Designing a minibinder against a bacterial phosphotyrosine phosphatase

A tyrosine, set between a proline and a leucine, stands on a loop of the target, a low molecular weight phosphotyrosine protein phosphatase from Bacteroidota. An 85-residue helical minibinder is modelled against this loop and its neighbours. Every structure and every change in binding described here comes from computation, and none from measurement.

Target sequence: MKILFVCLGNICRSPIAETVFNQLLAEKGLTEHYEIDSAGLDNYHEGELADPRMRRHAELHGYNITHRSRPIKPSDFNHFDLILGMDPSNIRELLSRASEANRHKIKLLGDYCQQHTVDAIPDPYLGVDKDFEYVIELVEDACAGLLLEIESNGEHTRS

Starting binder: QESFYFSFLTDEGYDEFMEYFREVLLKIAKELSEEGAEEKFKELKEQLVKEVLEEAKKLGASEKEIEKFKKRSKYDFIVIKKRYF

The two are predicted to dock like this:
């Protein structure tokens, strides 16, 4: 299964989503069945580590974000099986770039939450500590729900 | 002159400077949004960026460091403008 997490800058939401999902896979012994990456809709932070505030808050929860920002590439739409945007603005931009054949791959990460009902994983960039903590809370819930759905479908599939 | 500009040359100092720069832009945007003065915000941001780049060059910043600052300032401007204007 090949999954790409996408936000605007690839410095806050998509790096923590990638990191949380990878740690969940490792805890369940599933890492070798997945390819996980993250990317941004722009390139202004290309090559940079995640936002220092996002890294600090992630570290408090036992996560180590090592991803360096990269822009999404045209080839990503064919390569990945699932492309997860953080908010409706991300989804609109992804859909505008995707071919008709690839549009079905594009989903909102927040729709997979089991303990929350949200329209978006909000951008914490102009926020304060609690906004970064809230992003982690939503991402943990959404990643757990996403994995449950993927693995449940795999268990029901014979072919 | 300012310690933040000198710190511009390290990753830690750069991150501290960019937090300060973002705070300055936020203050300007909040003040100007009350008047709906989006074009004035753009003009002040461009002036501030120019002043930072002139000081960074005096302190010996590389072309790579200068381009990094330019890209980050554009990102900050876009995000702040979207929120307040």
């Amino acid at each position: 299964m090949k999954i790409l997490f996408v936000c605007l800058g690839n410095i806050c939401r998509s790096p923590i989503a990638e990191t949380v999902f990878n740690q969940l896979l490792a805890e369940k012994g599933l890492t070798e069945h997945y390819e996980i990456d993250s990317a941004g809709l722009d390139n202004y932070h290309e090559g940079e580590l995640a936002d220092p505030r996002m890294r600090r808050h992630a570290e408090l929860h036992g996560y180590n974000i090592t991803h360096r920002s990269r822009p999404i590439k045209p080839s990503d739409f064919n390569h990945f099986d699932l492309i997860l945007g953080m908010d409706p603005s991300n989804i609109r931009e992804l859909l505008s770039r995707a071919s008709e054949a690839n549009r079905h791959k594009i989903k909102l990460l927040g729709d997979y939450c089991q303990q929350h009902t949200v329209d978006a994983i909000p951008d914490p960039y102009l926020g304060v500590d609690k906004d970064f903590e809230y992003v982690i809370e939503l991402v943990e819930d959404a990643c757990a729900g996403l994995l449950l759905e993927i693995e449940s479908n795999g268990e029901h599939t014979r072919s | 002159q300012e310690s933040f500009y000198f710190s511009f040359l390290t990753d830690e100092g750069y991150d501290e400077f960019m937090e300060y720069f973002r705070e300055v832009l936020l203050k300007i945007a909040k003040e100007l949004s009350e008047e709906g003065a989006e074009e004035k915000f753009k003009e002040l941001k461009e002036q501030l960026v120019k002043e930072v780049l002139e000081e960074a060059k005096k302190l010996g910043a590389s072309e790579k460091e200068i381009e990094k600052f330019k890209k980050r300032s554009k990102y900050d401007f876009i995000v702040i403008k979207k929120r307040y204007f």

Each variant carries one edit to the binder and is compared with the incumbent, the best design so far.

Q: Binder Leu26, in helix 1, rests against target Leu126. Would L26I likely compromise the binder's hold?

A: Unlikely; the predicted hold stays about the same, and the incumbent remains. Ile26 also rests on Leu126, as suits an equally large hydrophobic residue.

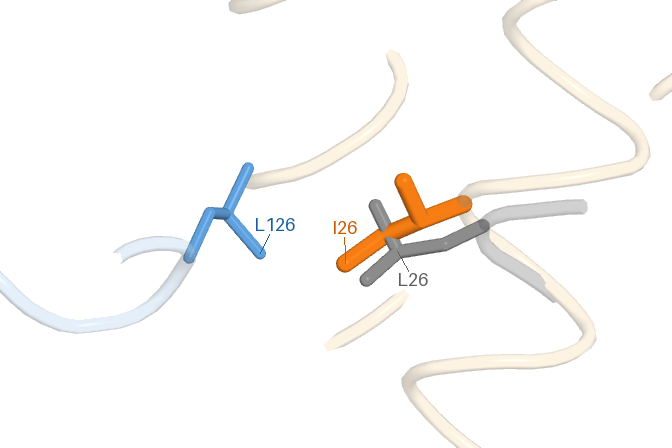
L26I beside target Leu126, with the old side chain gray, the new one orange and target residues blue. Dashes in these pictures mark polar contacts in a single prediction; the text follows the consensus of the predictions, so the two can differ.

Q: Binder Ala56, in helix 2, has no steady contact with the target. Does A56N improve recognition?

A: No, predicted recognition worsens greatly, and the variant has no reliable placement. Contacts do not explain this, though asparagine, a poor helix former, may unsettle the fold.

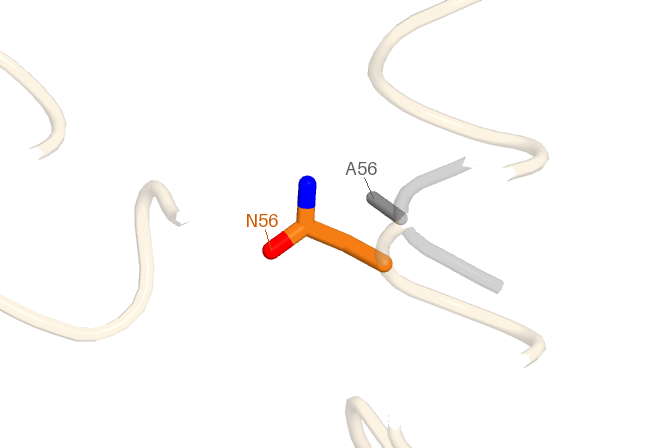
A56N laid onto the earlier pose, with no target residue near enough to draw.

Q: Binder Asp76, in helix 3, lies against target Tyr125 and hydrogen bonds to it. Before D76E goes on the order sheet, does it hurt binding?

A: Yes, predicted binding suffers, and the docking becomes uncertain. Glutamate keeps the charge, so its extra length probably misplaces the hydrogen-bonding group.

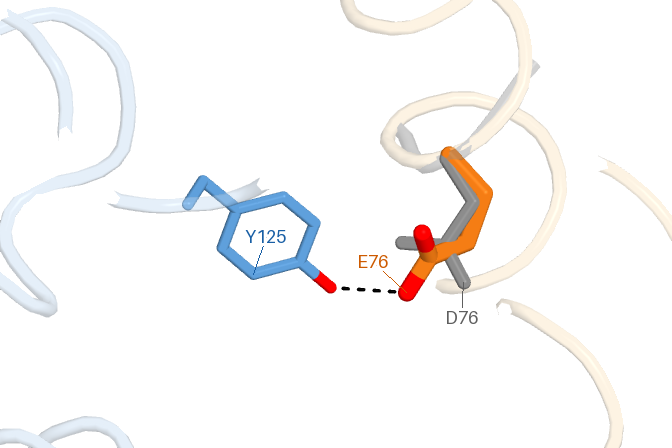
D76E beside target Tyr125.

Q: Binder Lys71, in helix 3, leans on target Tyr44. Is K71V an upgrade or a downgrade?

A: A predicted downgrade, with no dependable pose. Short, branched valine may fail to reach the ring that lysine's long chain lies against.

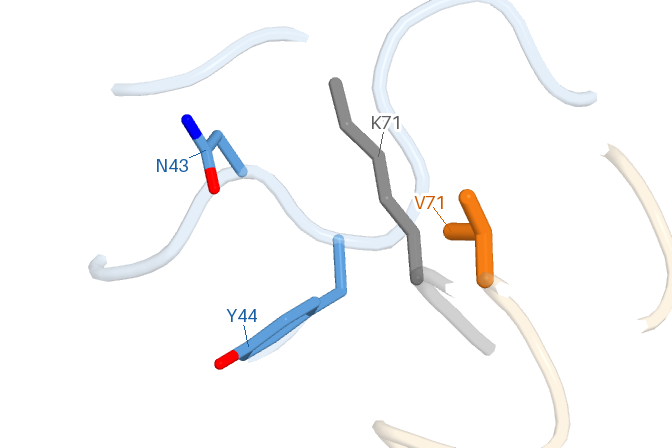
K71V with target Asn43 and Tyr44.

Q: Binder Leu26 still contacts target Leu126. How would L26V change the interaction?

A: It is predicted to strengthen it, and this variant becomes the incumbent. Val26 only grazes Leu126, so added contact is not the reason. Since isoleucine makes no difference, the smaller size may let neighbouring residues settle better.

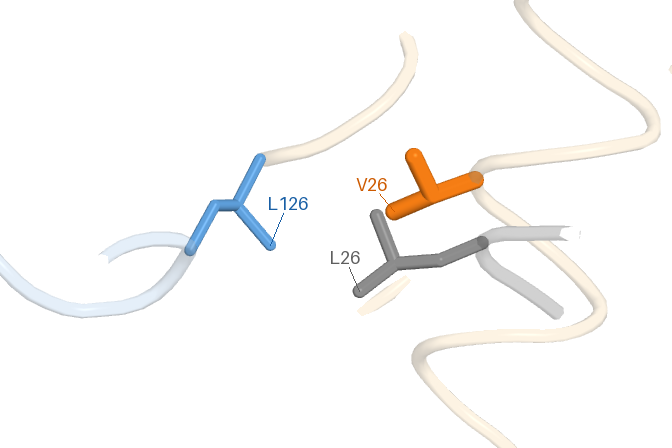
L26V beside target Leu126.

Q: Binder Tyr75, in helix 3, nestles among target Leu8, Gly9, Ile11, Tyr44, His45 and Tyr125. Would Y75M likely compromise the hold?

A: Yes, severely, in the prediction, and no convincing pose remains. Methionine is hydrophobic, but probably cannot fill this pocket as a flat, rigid ring does.

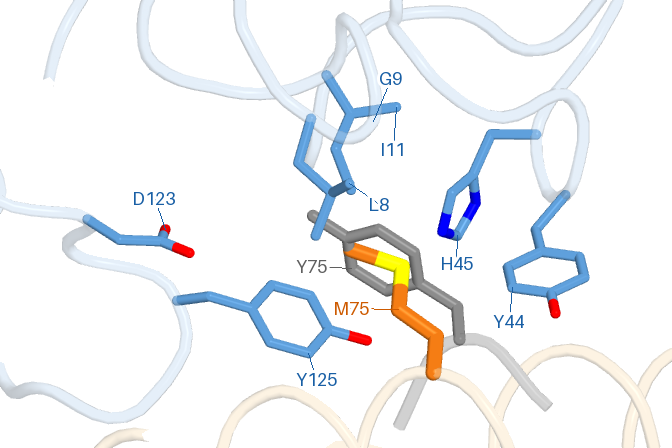
Y75M among target Leu8, Gly9, Ile11, Tyr44, His45, Asp123 and Tyr125.

Q: Binder Lys74, in helix 3, lies along target Tyr44. Does K74Q improve recognition?

A: Yes, predicted recognition improves, and the edit joins L26V in the incumbent. Gln74 keeps the Tyr44 contact, while binder Arg72 loses its hydrogen bond to target His45. The contacts do not explain the gain; perhaps a neutral side chain sits more comfortably here.

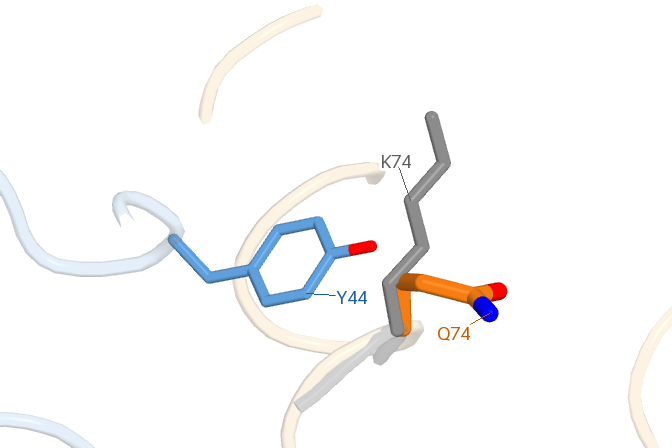
K74Q beside target Tyr44.

Q: Binder Ile78, in helix 3, also presses on target Tyr44. Before I order I78K, does it hurt binding?

A: Yes, binding is expected to suffer. Lys78 forms a salt bridge with target Asp42, and binder Arg72 regains its bond to target His45. However, position 78 gives up Tyr44, and binder Tyr75 loses touch with Asp42. The lost packing seems to outweigh the new polar contacts.

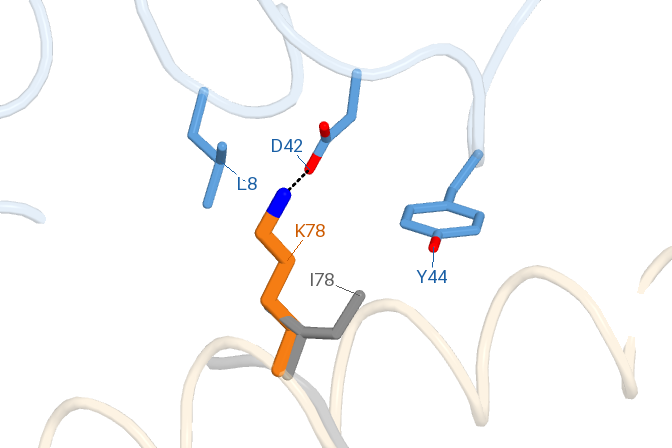
I78K with target Leu8, Asp42 and Tyr44.

Q: Binder Phe17, in helix 1, makes no lasting target contact. Is F17A an upgrade or a downgrade?

A: A computed downgrade. Ala17 makes no steady contact either, but binder Arg22 stops packing against target Tyr125. The large ring may support the binder's shape from behind the interface.

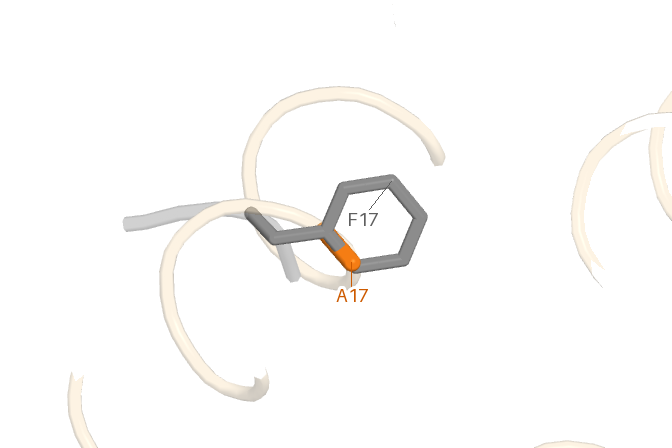
F17A, with the old binder laid onto the new pose and no target residue near enough to draw.

Q: In the incumbent, binder Tyr75 touches target Leu8, Gly9, Ile11, Asp42, Tyr44, His45 and Tyr125. How would Y75E change the interaction?

A: It is predicted to weaken it drastically, leaving the pose in doubt. The ring is gone again, and a negative charge beside Asp42 and hydrophobic residues may add to the cost.

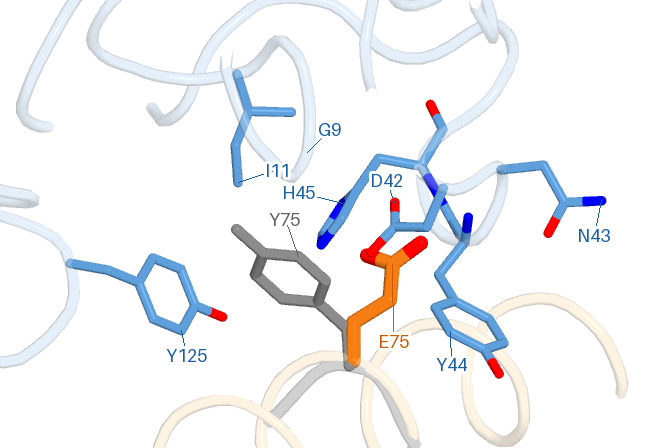
Y75E laid onto the earlier pose, among target Gly9, Ile11, Asp42, Asn43, Tyr44, His45 and Tyr125.

Q: Binder Gln74 rests on target Tyr44. Would Q74E likely compromise the hold?

A: Yes, the modelled hold loosens. Glu74 still rests on Tyr44 and has nearly the same shape, so charge is the likely cause. Neutral glutamine fares better here than either lysine or glutamate.

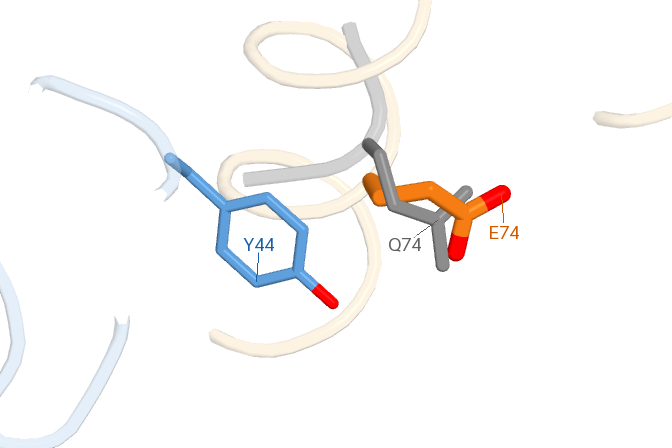
Q74E beside target Tyr44.

Q: Binder Arg22, in helix 1, lies across target Tyr125 and Leu126, close to the like charge of target Arg53. Does R22V improve recognition?

A: No, predicted recognition worsens. Val22 merely brushes Leu126, and binder Arg72 gains a hydrogen bond to target Tyr125 but loses its salt bridge to target Glu48. Arginine's reach across the loop is apparently worth more than relief from repulsion.

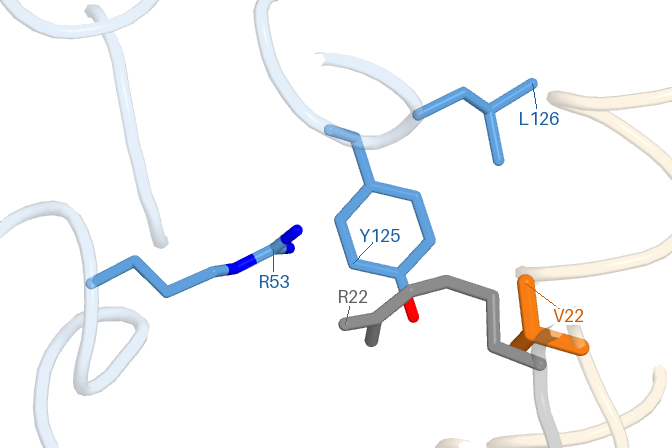
R22V with target Arg53, Tyr125 and Leu126.

Q: Binder Tyr75 still occupies the pocket lined by target Leu8, Gly9, Ile11, Asp42, Tyr44, His45 and Tyr125. Before I order Y75N, does it hurt binding?

A: Yes, predicted binding suffers badly, with no trustworthy placement. Hydrophobic, charged and neutral polar replacements all fare poorly, which suggests that the aromatic ring is what matters.

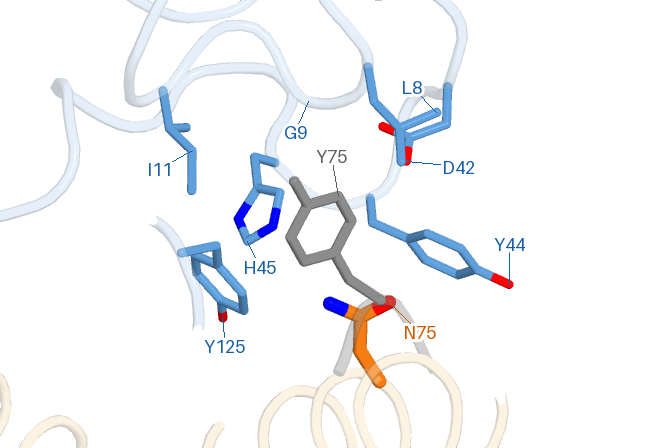
Y75N among target Leu8, Gly9, Ile11, Asp42, Tyr44, His45 and Tyr125.

Q: Binder Asp15, in helix 1, just grazes target Pro52. Is D15P an upgrade or a downgrade?

A: A predicted downgrade. Pro15 has no steady target contact. So little contact is lost that proline's tendency to distort helices seems the likelier cause.

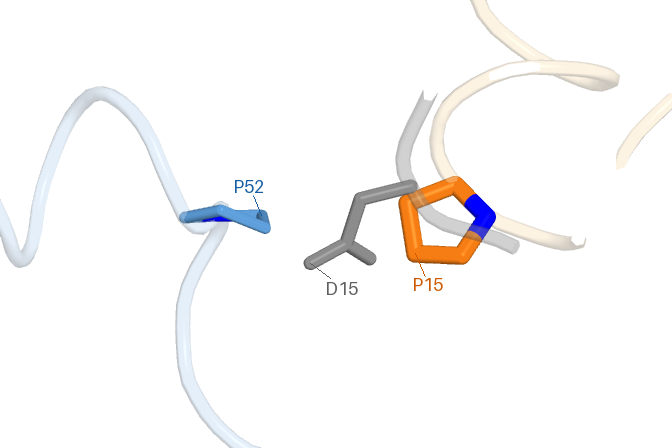
D15P near target Pro52.

Q: Binder Ile80, in helix 3, sits against target Leu126. How would I80F change the interaction?

A: It is expected to weaken it sharply, and no well-defined complex emerges. Both side chains are hydrophobic, so the ring is probably too bulky for this space.

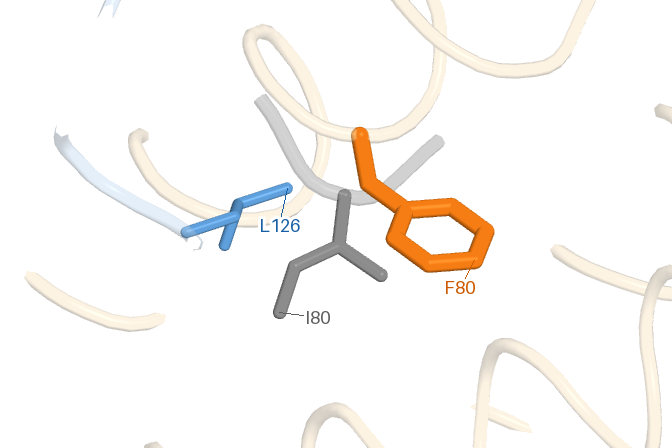
I80F beside target Leu126.

Q: Binder Arg72, in helix 3, packs against target His45 and forms a salt bridge with target Glu48. Would R72H likely compromise the hold?

A: Unlikely; the predicted hold tightens, and this variant becomes the incumbent. His72 keeps the His45 contact and hydrogen bonds to Glu48, while binder Arg22 gains a hydrogen bond to target Tyr125. A compact ring may serve both partners with less flexibility to give up.

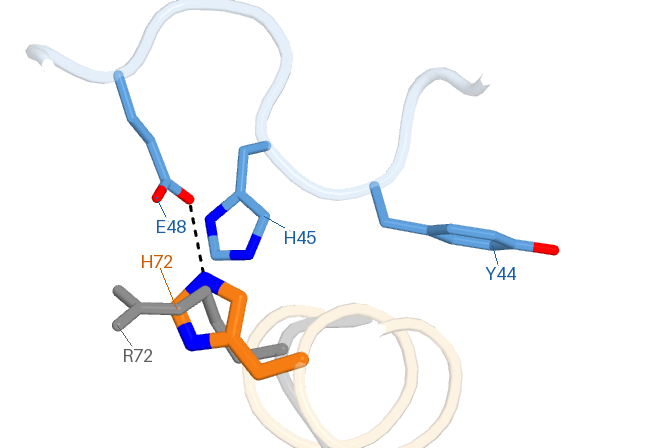
R72H with target Tyr44, His45 and Glu48.

The best design overall carries L26V, K74Q and R72H. Its predicted binding is far better than that of the start, and its interface is modelled with confidence.

Final binder: QESFYFSFLTDEGYDEFMEYFREVLVKIAKELSEEGAEEKFKELKEQLVKEVLEEAKKLGASEKEIEKFKKHSQYDFIVIKKRYF

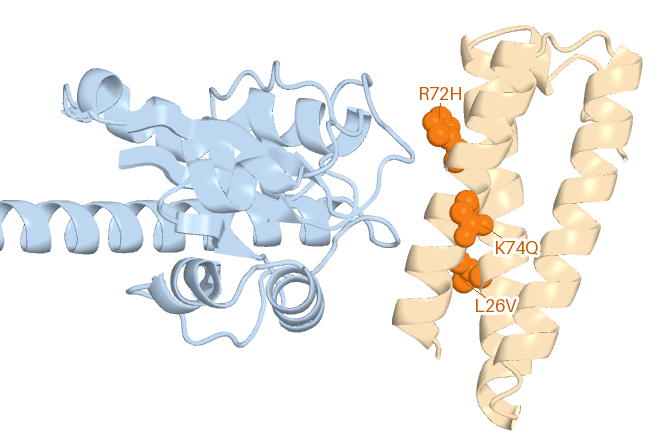
The final complex, with the target pale blue, the binder pale orange and side chains that differ from the start as orange spheres.

The predictions favor a binder whose helix 3 places a tyrosine at position 75, in the pocket between target Tyr44 and Tyr125. Against target Tyr44, they favor long-chained Lys71, neutral Gln74 and hydrophobic Ile78 on the binder. Toward target His45 and Glu48, they prefer histidine to arginine at binder position 72.

Around target Tyr125 and Leu126, the predictions favor the binder's short, hydrogen-bonding Asp76, far-reaching Arg22 and aliphatic Ile80, with a small valine at 26. Binder Val79 and Arg83 also pack on this loop, and binder Lys82 hydrogen bonds to target Ser89, but these positions are untested.

On the binder, the predictions argue against losing the ring at 75, lengthening 76, enlarging 80, shortening 22 or 71, and putting charge at 74 or 78. They also favor keeping Phe17 and Ala56, though neither steadily touches the target, and avoiding proline at 15.